# Nanobody mutations against a DUF4258 protein

The target is a bacterial DUF4258 domain-containing protein, possibly one domain of a longer chain.

Target sequence: MIRYDPHAFFQINRREILTSLVEETIANPDKIETKGNKCSFLKCYPERRKMLRVVTREDDHEYVITAYFDRRKPCG

Starting nanobody: QVQLQESGGGLVQPGGSLRLSCAASGSISSISLMGWYRQPPGKQREWVATIYKSGSQYYADSVKGRFAISRDNAKNTVYLQMNDLKPEDTAVYYCNALRKSVMSWGQGTQVTVSS

This is the structural model for those sequences.
């Protein structure tokens, strides 16, 4: 089961990101990046023209630290 | 390195069933998810289903209710039970596994649904 850090849950709700999109992005990512002790899953949502970035722990890809549409990663 | 071997493909009539297996070997510690994709003839590869180490399951809409993914963590094997098969399900089915942010792929197994 995917679990959310309390901060992640607050930010996802405030940003109006559906948890179903977060889960879809981890399940079927377009790109995966690792930096330090974190892992990012990225998936393009063309209606937003941006990639959704879901950040997890590197040692637990089912623990979500944060999620946001990444302005640095446009897609179409 | 993770090695993946699919099995269980074959020829089946519409409405029939098949069960695919994908065994992981090699450096299999820390596999966080395994899944199935398929490539129909002349089309791009498409996502079918994913199962996490925890057992949580996710499906593409086109197979929801007909396919079931499962995992035997002790054997590091993922299964895809395919029921009510349709000609549109004809494809090469590929298994994948995510370990330490690296996705590994099997070589594929052919599923053909035809009268």
């Amino acid at each position: 089961m995917i679990r959310y850090d309390p901060h992640a849950f607050f930010q996802i709700n405030r940003r109006e990101i559906l948890t179903s999109l977060v889960e879809e992005t981890i399940a079927n990512p377009d790109k995966i990046e690792t930096k330090g002790n974190k892992c990012s899953f990225l998936k393009c949502y063309p209606e937003r023209r941006k990639m959704l970035r879901v950040v997890t722990r590197e040692d637990d890809h089912e623990y979500v630290i944060t999620a946001y549409f990444d302005r640095r990663k446009p897609c179409g | 390195q993770v090695q993946l071997q699919e099995s269980g493909g074959g020829l089946v009539q519409p409405g029939g069933s098949l069960r695919l297996s994908c065994a992981a070997s090699g450096s299999i510690s820390s596999i966080s998810l395994m899944g199935w994709y398929r490539q129909p003839p002349g089309k791009q590869r498409e996502w079918v289903a994913t199962i996490y180490k925890s057992g949580s399951q996710y499906y593409a809409d086109s197979v929801k209710g007909r396919f079931a993914i499962s995992r035997d963590n002790a054997k590091n094997t993922v299964y895809l039970q395919m029921n009510d098969l349709k000609p549109e399900d004809t494809a090469v089915y590929y298994c994948n596994a995510l370990r330490k942010s690296v996705m590994s792929w099997g070589q594929g197994t052919q599923v053909t649904v035809s009268s």

The site spans helical Glu23, Ile26 and Ala27, strand residues Ile32, Thr34 and Phe41, and loop residues including Met1, Asn28, Glu58, His61 and Glu62. Numbering is sequential along each chain, and all mutations are in the nanobody. Every structure and binding effect here is computed, and none is measured.

## Tyrosine 58 to arginine

Predicted affinity is essentially unchanged. Like tyrosine, this CDR2 arginine rests against target Glu23 and Ala27. It adds a salt bridge to Glu23 without evident benefit, and the starting design remains the current lead.

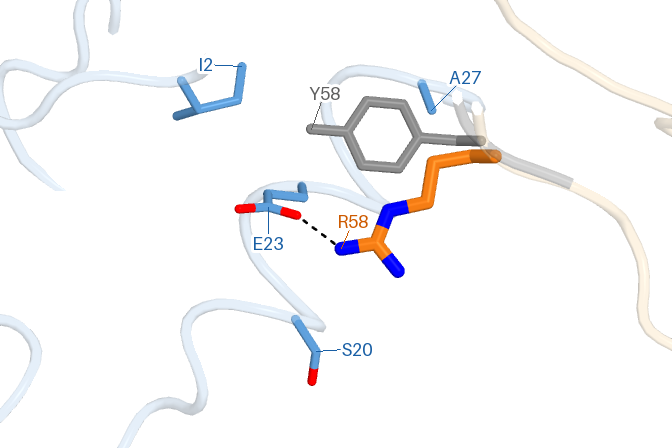
Tyrosine 58 to arginine near target Glu23 and Ala27, with the old side chain gray, the new orange and target residues blue. Each close-up shows one of several predicted models, with close polar atoms joined by dashes; the description keeps to bonds found in a majority of the models.

## Serine 29 to glutamate, serine 56 to proline

The predicted effect is positive, and this mutant becomes the current lead. Neither residue at CDR1 position 29 touches the target steadily. Pro56 gives up serine's hydrogen bond to the target's Met1 backbone, but nanobody Tyr52 and Tyr58 gain bonds to Glu23, and the Lys53 backbone to Glu62. Proline may stiffen CDR2 helpfully, though neither mutation is tested alone.

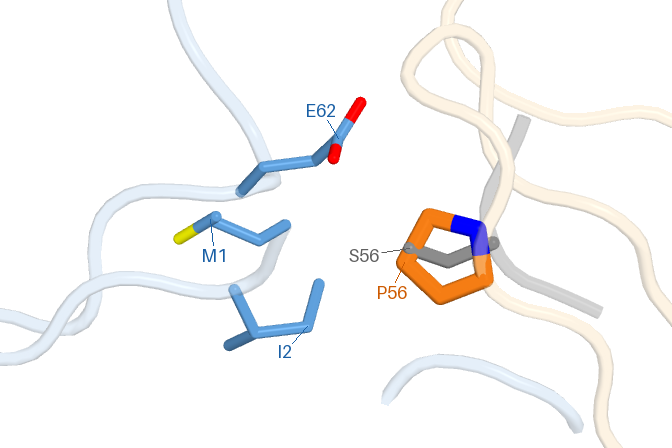
Serine 56 to proline beside target Met1, Ile2 and Glu62.

## Leucine 33 to lysine, serine 101 to aspartate

Predicted affinity falls. In CDR1, position 33 trades contact with target Ile26 for a hydrogen bond to the Ala27 backbone. In CDR3, Asp101 keeps serine's bond to Thr34 but loses that to His61, and its charge may suit nearby Glu58 poorly. The Lys53 bond to target Glu62 also disappears.

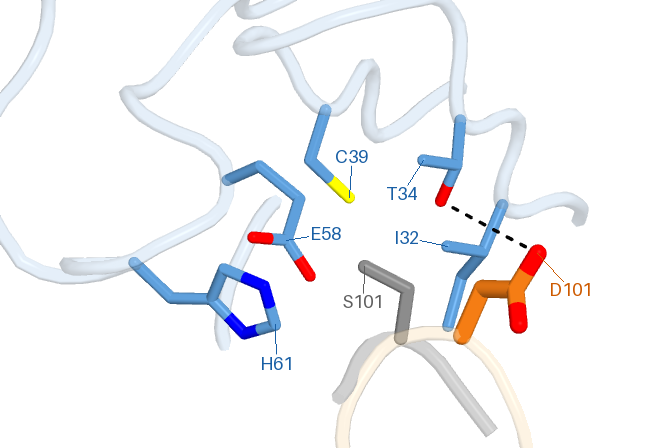
Serine 101 to aspartate near target Thr34, Glu58 and His61.

## Leucine 33 to lysine, lysine 100 to glycine

This pair is computed to be unfavorable. Lys33 again bonds to target Ala27, while position 100 only grazes Glu58 and His61 either way. Tyr52 shifts a bond from target Glu23 to Ile26, and Lys53 and Ser101 lose theirs to Glu62 and His61. Glycine may loosen CDR3, but either mutation could be responsible.

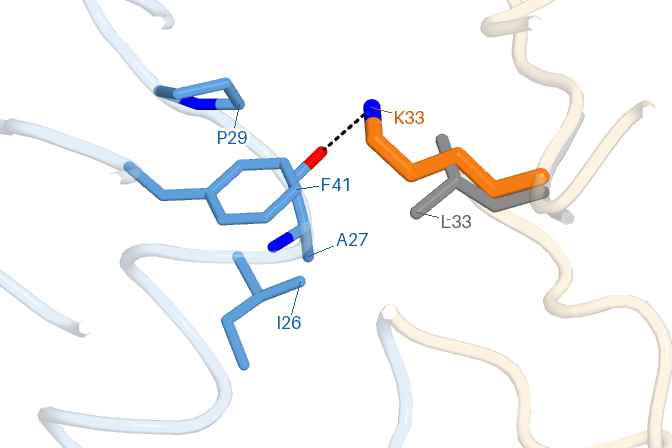
Leucine 33 to lysine near target Ile26, Ala27 and Phe41.

## Serine 101 to glutamine, methionine 103 to isoleucine

The predicted effect is negative. Gln101 reaches target Glu58 but forfeits serine's hydrogen bonds to Thr34 and His61. Ile103 contacts target Ile32 more fully than methionine does, apparently without compensating.

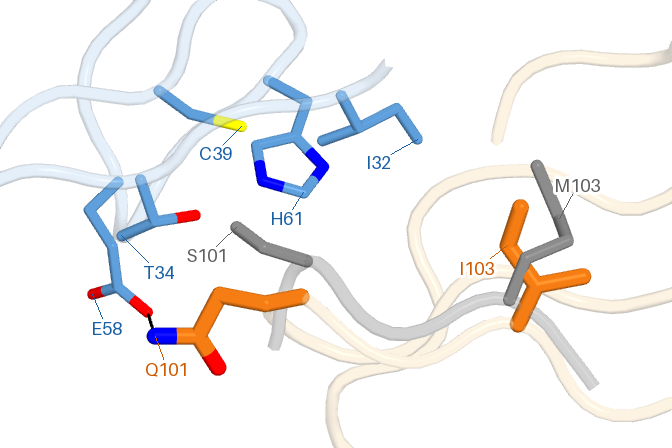
Serine 101 to glutamine and methionine 103 to isoleucine near target Ile32, Thr34 and Glu58.

## Tyrosine 52 to glutamine, serine 54 to phenylalanine

Predicted affinity falls sharply, and the complex cannot be modelled reliably. In the current lead, Tyr52 lies against target Ile2, Ile26 and Glu62, while Ser54 hydrogen-bonds to Glu62 and the Met1 backbone. Phenylalanine lacks serine's hydroxyl and may crowd this spot.

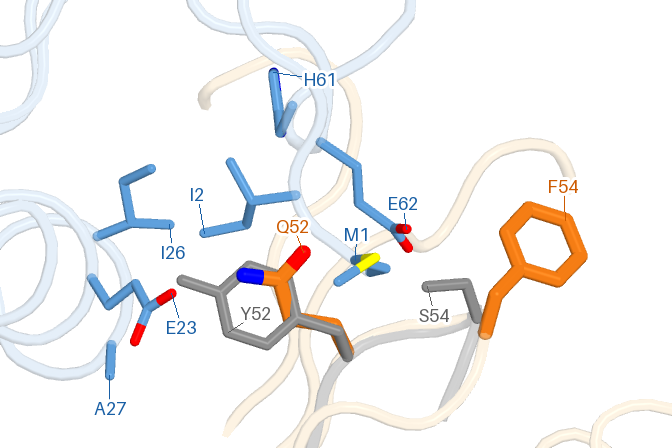
Tyrosine 52 to glutamine and serine 54 to phenylalanine near target Met1, Ile26 and Glu62.

## Proline 56 to leucine, leucine 98 to alanine

These mutations are computed to be strongly unfavorable, leaving the binding mode uncertain. CDR3 Leu98 sits against target Ile32, Phe41 and His61, a largely hydrophobic patch that alanine is probably too short to cover. Removing Pro56 may also relax CDR2.

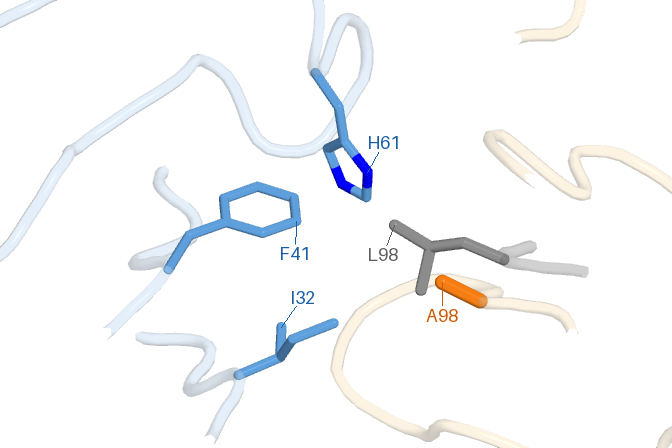
Leucine 98 to alanine beside target Ile32, Phe41 and His61.

## Tyrosine 52 to histidine, serine 101 to glutamine

The predicted effect is strongly negative, with no dependable docking. Histidine probably cannot reproduce tyrosine's reach to the target's Glu23 and Ala27 backbone, and Gln101 may again forfeit the Thr34 bond.

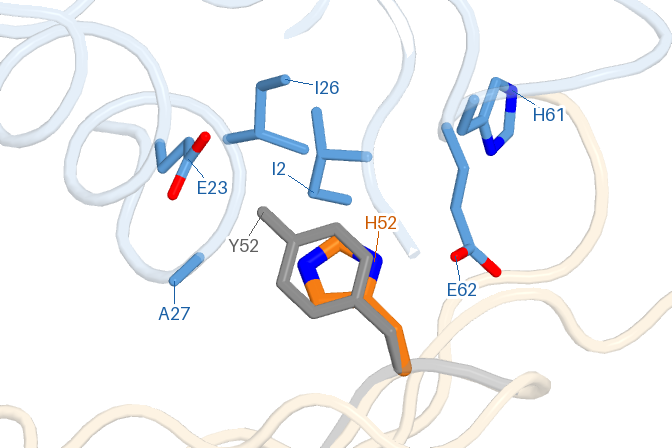
Tyrosine 52 to histidine, overlaid on the earlier pose, near target Ile2, Ile26 and Glu62.

## Serine 54 to alanine, tyrosine 58 to aspartate

Predicted affinity falls steeply, and the nanobody's placement is unclear. Alanine removes the hydroxyl from a residue bonding to target Met1 and Glu62. Aspartate replaces the ring covering Glu23 and Ala27 with a negative charge that Glu23 probably repels.

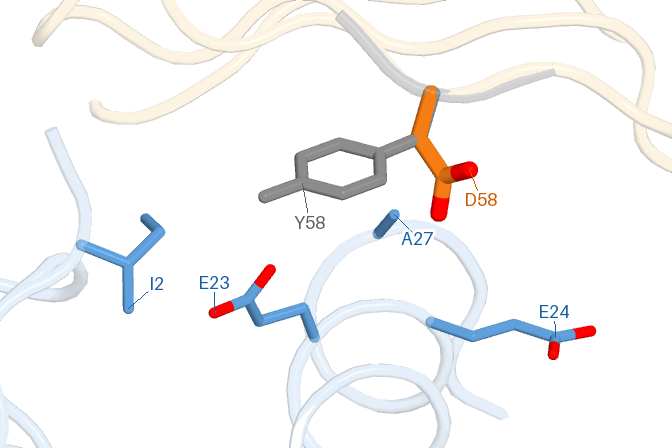
Tyrosine 58 to aspartate, overlaid on the earlier pose, near target Glu23, Glu24 and Ala27.

## Serine 101 to threonine

This mutation is computed to be unfavorable. Thr101 touches target Thr34 but loses serine's bonds to Thr34 and His61, although the nanobody's Lys100 backbone picks up His61. The added methyl group plausibly misdirects the hydroxyl.

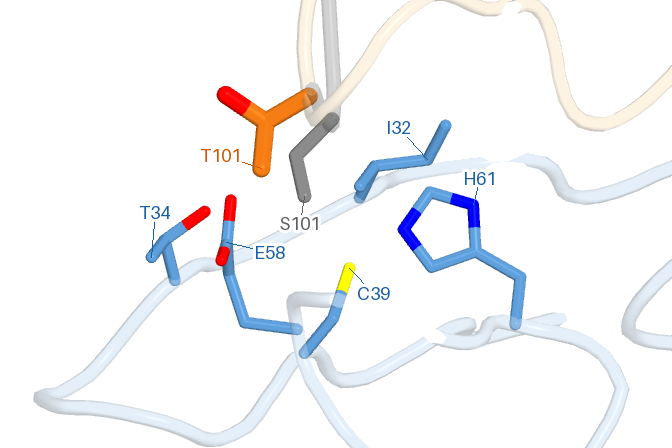
Serine 101 to threonine near target Thr34, Glu58 and His61.

## Serine 32 to alanine, threonine 50 to valine

The predicted effect is strongly negative, and no trustworthy complex emerges. CDR1 Ser32 hydrogen-bonds to target His61, and CDR2 Thr50 to the Ala27 backbone. Both replacements remove a hydroxyl with little change in size, suggesting that at least one bond is important.

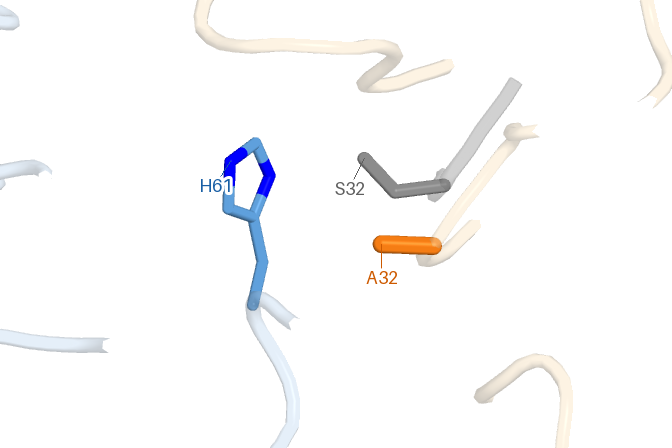
Serine 32 to alanine beside target His61.

## Leucine 33 to lysine, tyrosine 52 to serine

Predicted affinity rises, making this mutant the current lead. Lys33 exchanges target Ile26 for the Ala27 backbone, while Ser52 abandons tyrosine's broad contacts and merely brushes Glu62. Lys53, Tyr58 and Ser101 lose bonds to target Glu62, Glu23 and His61, respectively. The contacts do not explain the gain. Since both unfavorable Lys33 mutants retain Tyr52, lysine may need a smaller neighbor.

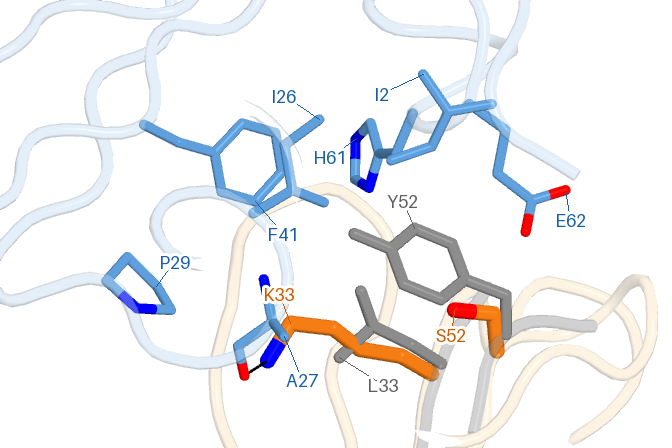
Leucine 33 to lysine and tyrosine 52 to serine near target Ile26, Ala27 and Glu62.

## Serine 52 to leucine

The predicted effect is strongly positive, and Leu52 joins the current lead. Leucine settles against target Ile2 and Glu62, and the Lys53 backbone regains its Glu62 bond. It probably fills space that serine leaves empty, without tyrosine's bulk.

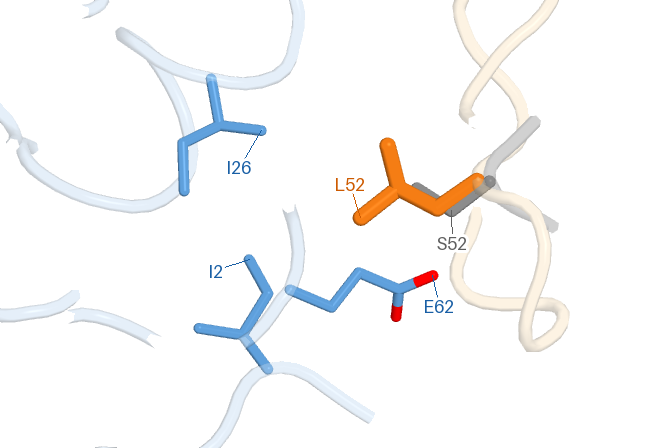
Serine 52 to leucine near target Ile2, Ile26 and Glu62.

## Leucine 52 to arginine, leucine 98 to lysine

Predicted affinity falls sharply, with no well-defined complex. Charges replace the leucines facing target Ile2 and the Ile32 and Phe41 patch, and burying either would probably be costly.

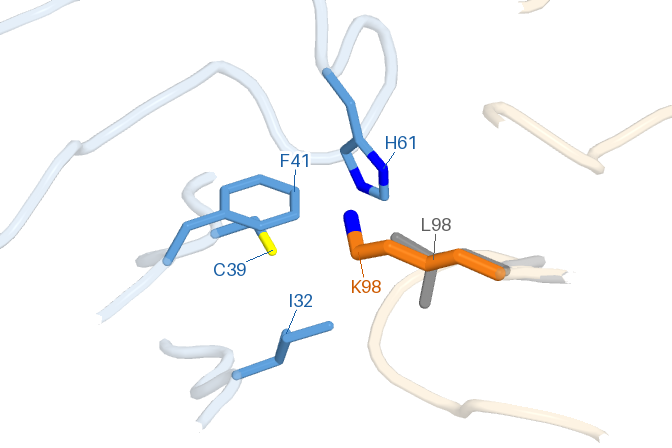
Leucine 98 to lysine, overlaid on the earlier pose, near target Ile32, Phe41 and His61.

## Serine 32 to tyrosine, serine 101 to lysine

This mutant is computed to be strongly unfavorable. Tyr32 reaches target Asp59 and the Glu58 backbone but loses the His61 bond. Lys101 touches Thr34 without serine's bonds to Thr34 and Glu58. Leu52 gains contact with target Ile26 while framework Tyr37 loses packing with Asn28, suggesting that the larger residues shift the nanobody.

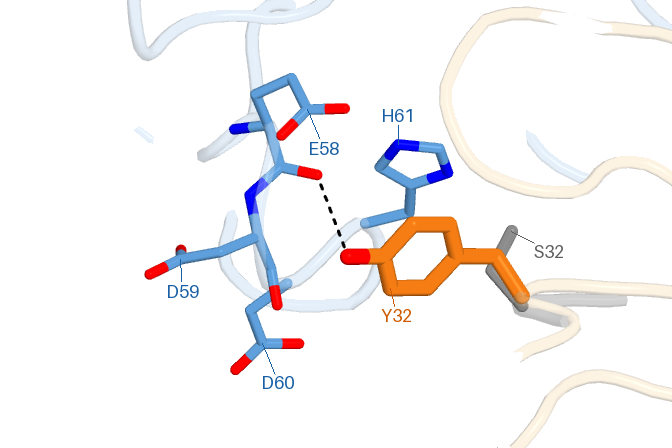
Serine 32 to tyrosine near target Glu58, Asp59 and His61.

## Threonine 50 to isoleucine, leucine 52 to isoleucine

The predicted effect is strongly negative, leaving the orientation unresolved. Ile50 lacks the hydroxyl that bonds to target Ala27, and Ile52, branching nearer the backbone, may fit Ile2 and Glu62 less well than leucine.

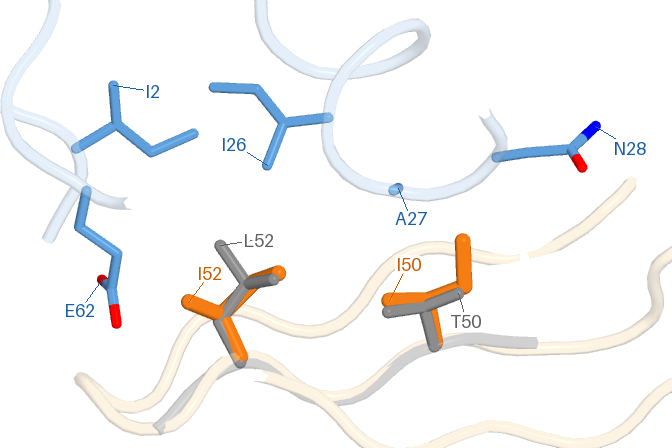
Threonine 50 to isoleucine and leucine 52 to isoleucine, overlaid on the earlier pose, near target Ile2, Ala27 and Glu62.

## Final design and target preferences

The best design carries Glu29, Lys33, Leu52 and Pro56. Its modelled interface is confident, and its predicted affinity is far above the starting design's.

Final nanobody: QVQLQESGGGLVQPGGSLRLSCAASGSIESISKMGWYRQPPGKQREWVATILKSGPQYYADSVKGRFAISRDNAKNTVYLQMNDLKPEDTAVYYCNALRKSVMSWGQGTQVTVSS

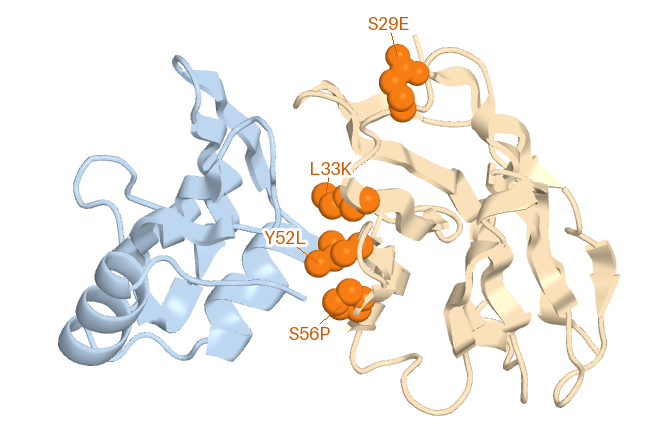
The final complex, with the target pale blue, the nanobody pale orange and side chains differing from the start as orange spheres.

The predictions favor leucine at nanobody position 52, against target Ile2 and Glu62, and at 98, against Ile32, Phe41 and His61. They favor small hydroxyl residues for hydrogen bonding: Ser32 to target His61, Thr50 to Ala27, Ser54 to Met1 and Glu62, and Ser101 to Thr34 and Glu58. Lys33 bonds to target Ala27 but appears useful only with a compatible residue at 52. Pro56 adjoins target Met1, framework Tyr37 and Trp47 hold Asn28, and tyrosine or arginine at 58 covers Glu23 and Ala27.

The predictions discourage losing or enlarging the small hydroxyl residues, charging the two leucine positions, shrinking Leu98 and placing an acid opposite target Glu23. Most of these inferences rest on paired mutations, so the preferences for leucine over serine at 52 and serine over threonine at 101 are the best supported.